Side-chain fit between a nanobody and a rhodanese-like domain

A threonine on a helix of the target, a rhodanese-like domain-containing protein from Candidatus Trichorickettsia mobilis, lies amid a cluster of nanobody side chains. All structures and outcomes described here are model predictions, not experimental findings.

Target sequence: MTVRNLTSIEAYGLMQTTLGSMLIDVRTDKEWQENGVILNNKHNIILLLSWRILPDMVQNPSFVEEMSIKVNDYHTHLFFLCRSGVRSFEAANFITNHGYLNCYNIVDGFLGGEHGKGWKNNNLPWQVL

Starting nanobody: EVQLVESGGGLVQAGGSLRLSCVASGIDVEKSVIAWYRQPPGNERDWVATIFKDLLFYADSVKGRFTVSRDNAKNTLYLQMNSLEPEDTATYYCWDPFNNIWGQGTLVTVSS

Here is the predicted structure of the unmutated complex.
Amino acid sequence: MTVRNLTSIEAYGLMQTTLGSMLIDVRTDKEWQENGVILNNKHNIILLLSWRILPDMVQNPSFVEEMSIKVNDYHTHLFFLCRSGVRSFEAANFITNHGYLNCYNIVDGFLGGEHGKGWKNNNLPWQVL
Amino acid sequence: EVQLVESGGGLVQAGGSLRLSCVASGIDVEKSVIAWYRQPPGNERDWVATIFKDLLFYADSVKGRFTVSRDNAKNTLYLQMNSLEPEDTATYYCWDPFNNIWGQGTLVTVSS
Repeated sequence: MTVRNLTSIEAYGLMQTTLGSMLIDVRTDKEWQENGVILNNKHNIILLLSWRILPDMVQNPSFVEEMSIKVNDYHTHLFFLCRSGVRSFEAANFITNHGYLNCYNIVDGFLGGEHGKGWKNNNLPWQVL
Repeated sequence: EVQLVESGGGLVQAGGSLRLSCVASGIDVEKSVIAWYRQPPGNERDWVATIFKDLLFYADSVKGRFTVSRDNAKNTLYLQMNSLEPEDTATYYCWDPFNNIWGQGTLVTVSS
């Protein structure tokens, strides 16, 4: 199945209303430290889990195992985020192929790109780590 | 500028049905994320359902009984509530999370 693309604004709206939804921030540790992270609140659970690992940016071999530990309900609505929507699309498709039924890609990411301004530049909630 | 107005609440017997309306102005319901919430007497607001285009999300407590739909020409959302139970008694609100705008609410009372 094709992973549904959403802008950061659309994903934020859905996350604010959808009970038990999670955001999976698949950026690197360096990006979290340098550019900030999205805030937890009482309705949103944020998981920081890199899809690609520095320095070589190879795929994280533990990604599916870590996901299964943290997200044991295959019906959970999962919103995947990276810098500009590419890595998060890859991760969302990978996880969909492992039986997760409700994966979405935040197509403009945290910092923006071709498909929008991104989470941070749309002034959605974020914090310095 | 954004307004949401709910209507259609009332008194209904357990097992009955009601349809609530949420009329929007200042936003386009076809392109917006909008949610239904409810506030039981003396309790906090609980999420009921969310609609965005063809995406429909429901709380477990209402799945199979409640249906959200949209009439784009009237810029209106509907919440069809079937098989109502006394625990569905609440004031029902629609909410625009992006603008953080709530409607005034419409009271639904389900009697046993």

Numbering is sequential along each chain and follows no antibody scheme. The threonine is T17, which initially hydrogen-bonds to the binder's T50 and, through its backbone, to W47. The binder's A35, W95 and P97 also surround it. Nearby, binder V33, F52 and F57 cover target L14, while D54 pairs with target R4 and F98 meets target I9. Each round makes one substitution in the best design so far and is judged against that design.

The first round introduces F57→L in CDR2, with a favorable predicted effect on binding. Phenylalanine touches target L14, T18 and H77, whereas leucine retains only H77. The binder's L55 shifts from target Y104 to L14 and P97 gains Q16, although W47 loses T18. The smaller side chain may let its neighbors settle better, and it is carried forward.

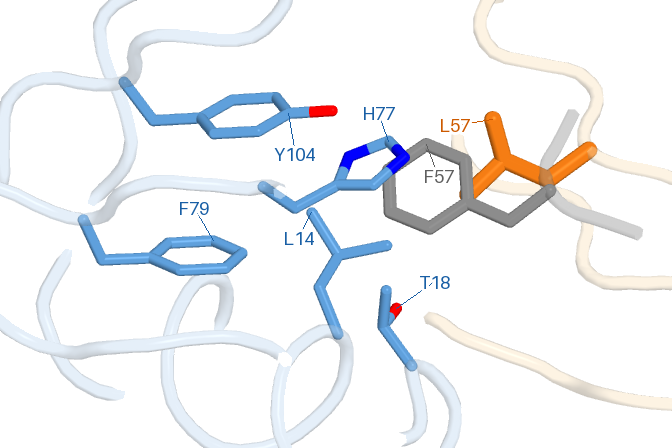
F57→L beside target L14, T18 and H77, with the old side chain in gray, the new one in orange and target residues in blue. In every panel, a dashed line is a polar contact in that particular model; a bond that most other predictions lack is treated as absent in the text.

Carrying D28→T, the binder is expected to attach about as firmly as before. Neither residue makes a lasting target contact from this CDR1 position, which probably explains why the charge matters little. D28 stays.

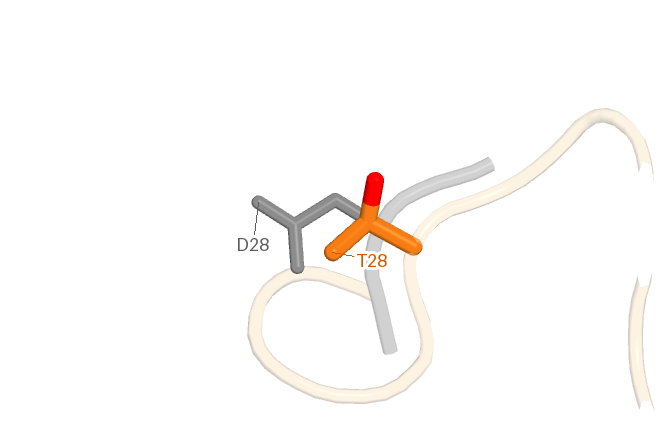
D28→T, with no target residue near enough to be drawn.

In silico, the affinity of the D54→N variant declines sharply. This CDR2 aspartate forms a salt bridge with target R4, and with asparagine the complex cannot be modelled reliably. The two side chains are similar in shape, so the lost negative charge is the likely cause.

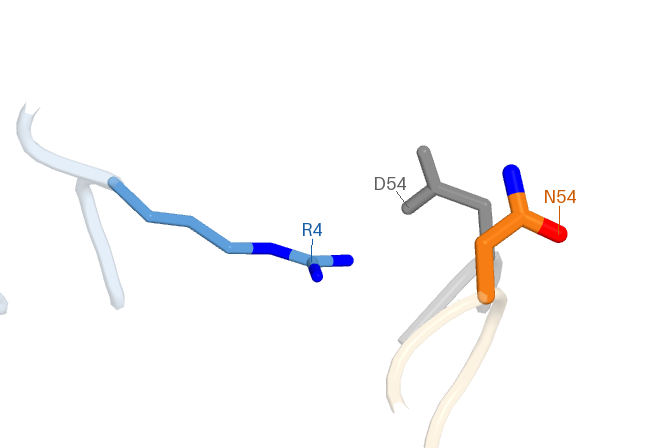
D54→N beside target R4.

The F98→Y variant gains greatly in predicted affinity. Both rings lie against target I9 and L124 from CDR3, so the contacts do not explain the gain. The added hydroxyl may suit a partly exposed edge of the interface. Y98 joins the best design so far.

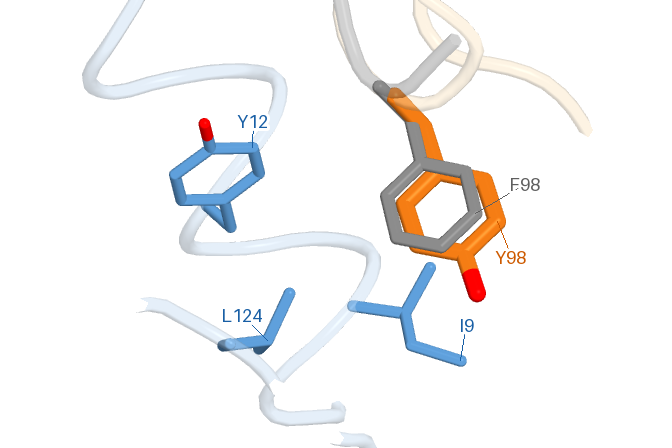
F98→Y near target I9, Y12 and L124.

Taken on its own, T50→I appears in the model to disfavor binding strongly. The CDR2 threonine both touches and hydrogen-bonds to target T17, while the isoleucine variant has no dependable placement. Isoleucine is bulkier and lacks the hydroxyl, and either difference could be responsible.

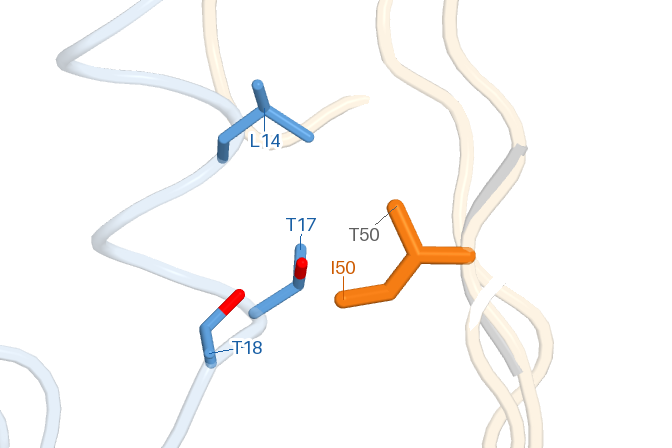
T50→I laid onto the earlier design's pose, near target L14, T17 and T18.

On this prediction, K53→L would make binding much weaker. The CDR2 lysine only grazes target E10, and leucine only grazes R4. Such faint contacts say little, but losing a positive charge near the glutamate may be costly.

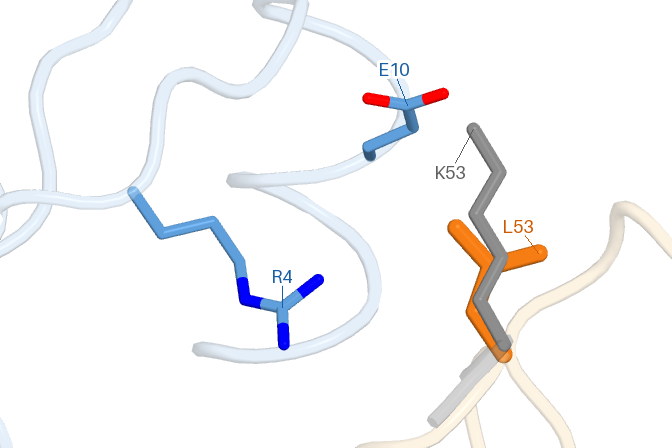
K53→L with target R4 and E10.

For V33→R, in CDR1, the computed effect on binding is highly unfavorable. Valine sits against target G13 and L14, whereas arginine leaves the binder's position uncertain. Glycine lets a partner come close to the helix, probably too close to accommodate a long, charged side chain.

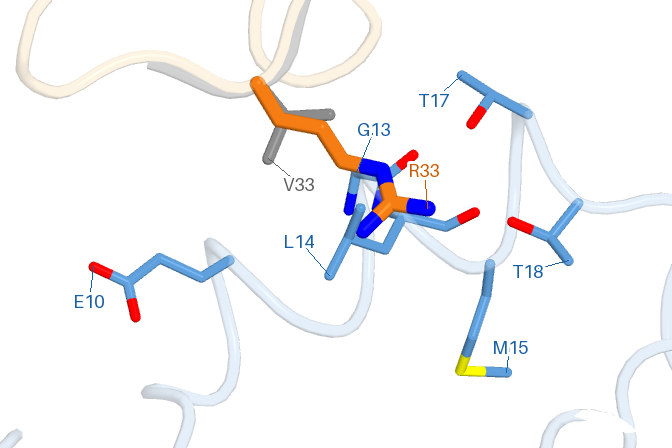
V33→R laid onto the earlier design's pose, near target E10, G13, L14 and T17.

With F52→L, the binder is predicted to hold the target more firmly. The CDR2 ring touches target L6, E10 and L14, and leucine keeps only E10. However, binder K53 now forms a salt bridge with E10 and L55 gains R4, while V33 loses L14. Removing the ring plausibly makes room for the charged pair. L52 is carried forward.

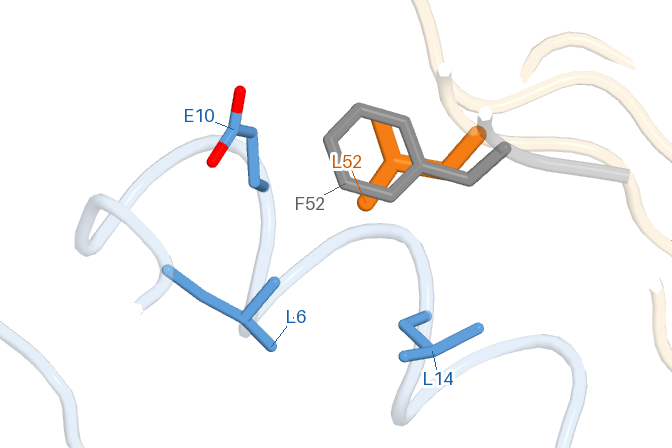
F52→L beside target L6, E10 and L14.

The modelled affinity of the A35→M variant falls far below that of the best design so far. Alanine rests on target T17 from CDR1, and methionine yields no trustworthy complex. There seems to be little spare room above the threonine.

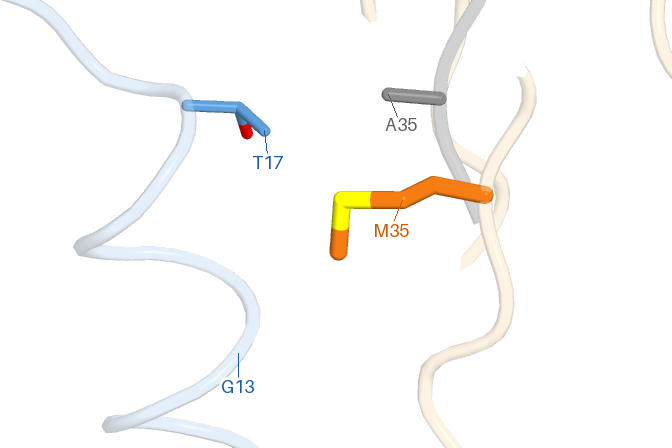
A35→M near target G13 and T17.

The L52→A variant loses predicted affinity. Alanine gives up leucine's contact with target E10 and makes no steady replacement, although binder K53 lies closer against E10 and L55 regains Y104. Position 52 thus seems to need an intermediate size, enough to reach the target without the bulk of a ring.

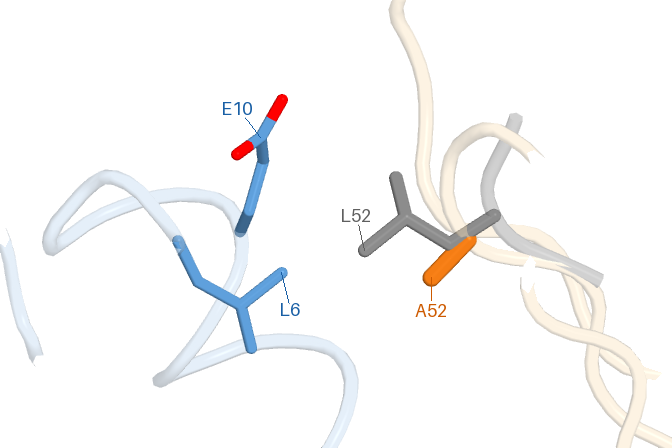
L52→A beside target L6 and E10.

By itself, W95→S appears in the calculation to disfavor binding heavily. The CDR3 tryptophan covers target Q16 and T17, and serine holds neither. Binder V33 and L52 gain L14 and Y98 gains Y12, but V33 loses E10 and P97 loses G13. The interface may be shifting around an unfilled space.

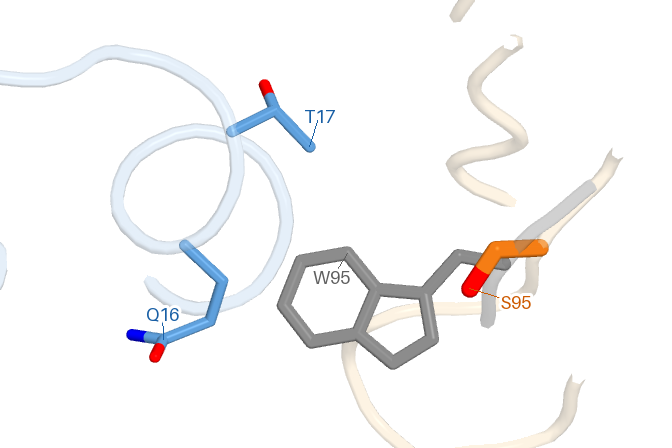
W95→S beside target Q16 and T17.

L57→T would, as modelled, make binding weaker. Leucine reaches target H77, while the shorter, more polar threonine has no persistent contact. Together with the phenylalanine result, this suggests that a medium-sized hydrophobic side chain fits best.

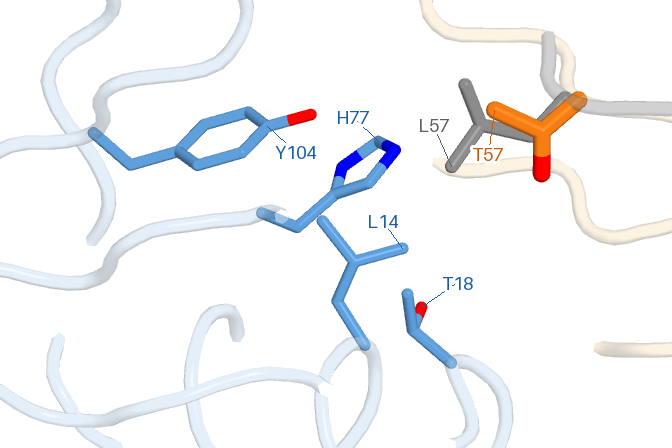
L57→T near target L14, T18 and H77.

The predicted effect of L55→F, in CDR2, is unfavorable for binding. Phenylalanine retains leucine's contacts with target R4 and L14 and adds Y104, so no lost contact accounts for the decline. The rigid ring may fit the space less comfortably.

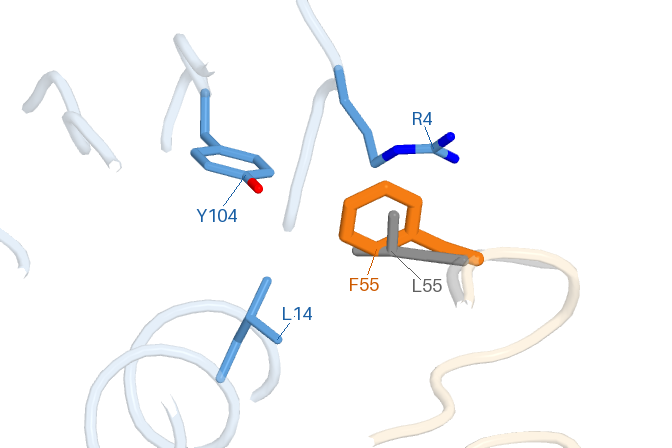
L55→F among target R4, L14 and Y104.

Bearing L55→W, the binder is expected to attach far less firmly. Tryptophan touches target R4 but loses L14, and the salt bridge between binder D54 and R4 disappears. The larger ring probably disturbs that neighboring pair.

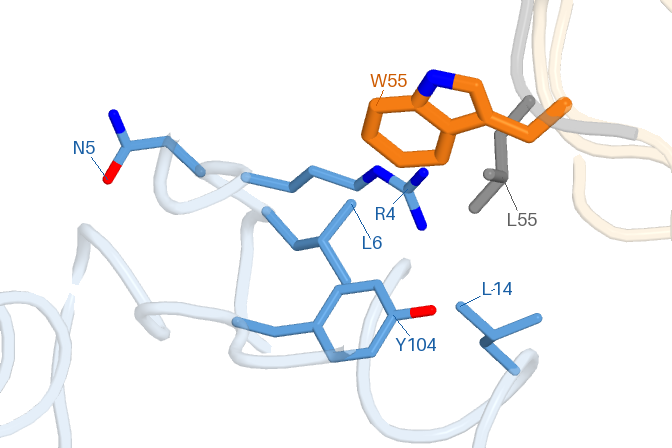
L55→W near target R4, L6, L14 and Y104.

In silico, affinity drops steeply with L55→K. Where leucine bridges target R4 and L14, lysine gives no credible arrangement of the complex. A positive charge is presumably ill-suited to a place between an arginine and a hydrophobic residue. L55 remains.

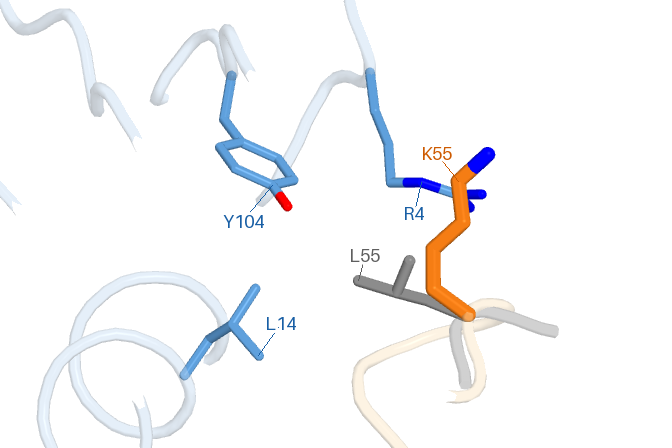
L55→K laid onto the earlier design's pose, among target R4, L14 and Y104.

The W95→F variant roughly keeps its predicted affinity. Phenylalanine still meets target T17 but no longer Q16, and binder T50 fits less closely against T17. The full tryptophan ring system seems dispensable, but with no gain the substitution is not adopted.

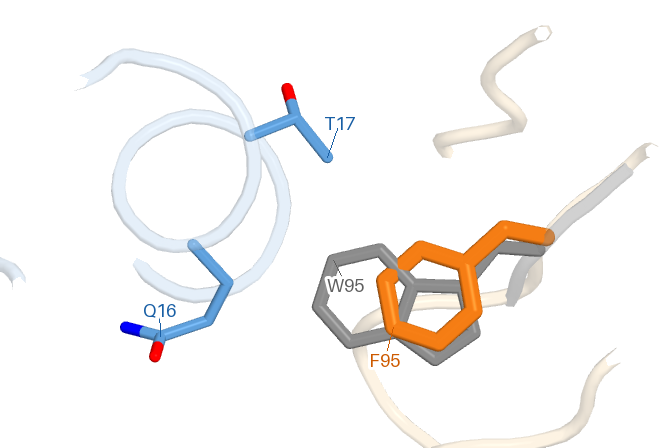
W95→F beside target Q16 and T17.

Considered alone, W95→Q appears about neutral for modelled binding. Glutamine merely brushes target T17 and loses Q16, while binder Y98 gains Y12. Since glutamine and phenylalanine are tolerated and serine is not, filling space may matter more here than aromatic character. W95 is retained.

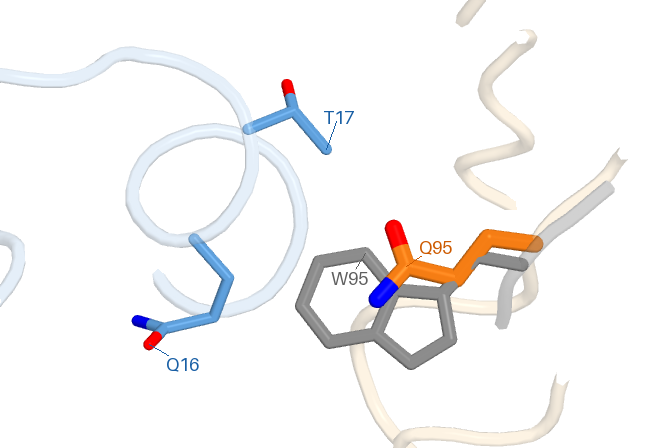
W95→Q beside target Q16 and T17.

On this prediction, Y98→W would weaken binding. Tryptophan keeps tyrosine's contacts with target I9 and L124 and adds Y12, which leaves the decline unexplained. Tyrosine outperforms both other rings, perhaps through its combination of size and hydroxyl group.

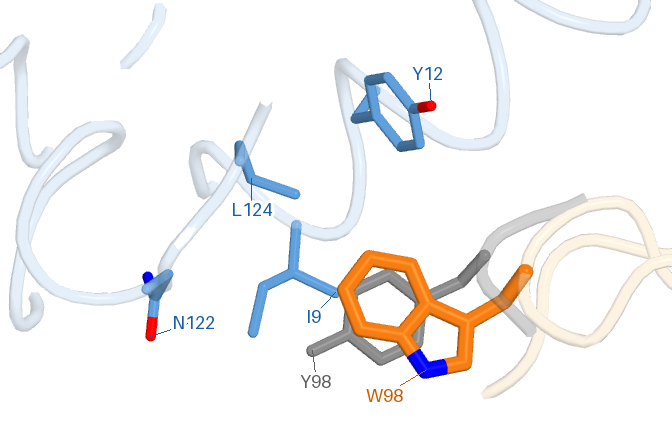
Y98→W near target I9, Y12, N122 and L124.

The best design overall carries F57→L + F98→Y + F52→L. Its interface is modelled with confidence, and its predicted binding is far stronger than that of the starting nanobody.

Final nanobody: EVQLVESGGGLVQAGGSLRLSCVASGIDVEKSVIAWYRQPPGNERDWVATILKDLLLYADSVKGRFTVSRDNAKNTLYLQMNSLEPEDTATYYCWDPYNNIWGQGTLVTVSS

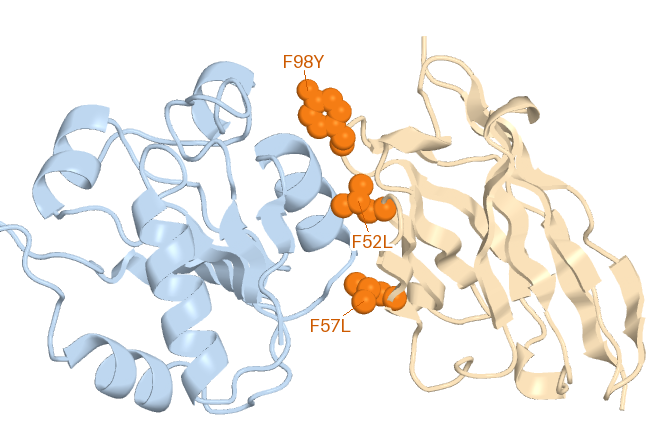
The whole final complex, with the target in pale blue, the binder in pale orange and the side chains that differ from the start as orange spheres.

Against this target, the predictions favor compact binder residues along the helix bearing G13 and T17: valine at 33, alanine at 35 and a hydrogen-bonding threonine at 50. P97 lies on the same helix, though it is never varied. Beside it, position 95 accepts tryptophan, phenylalanine or glutamine, and position 98 prefers tyrosine against target I9 and L124.

In CDR2, the predictions favor complementary charges, with binder D54 facing target R4 and K53 facing E10. Around these pairs, leucine does best at 52, 55 and 57, meeting target E10, R4 and L14, and H77 respectively. The changes to avoid are added bulk at 33, 35 or 50, neutralizing either charge, rings at the three leucine positions, a positive charge at 55, and very short side chains at 52, 57 or 95. Throughout, a side chain's fit appears to count for more than how many target residues it touches.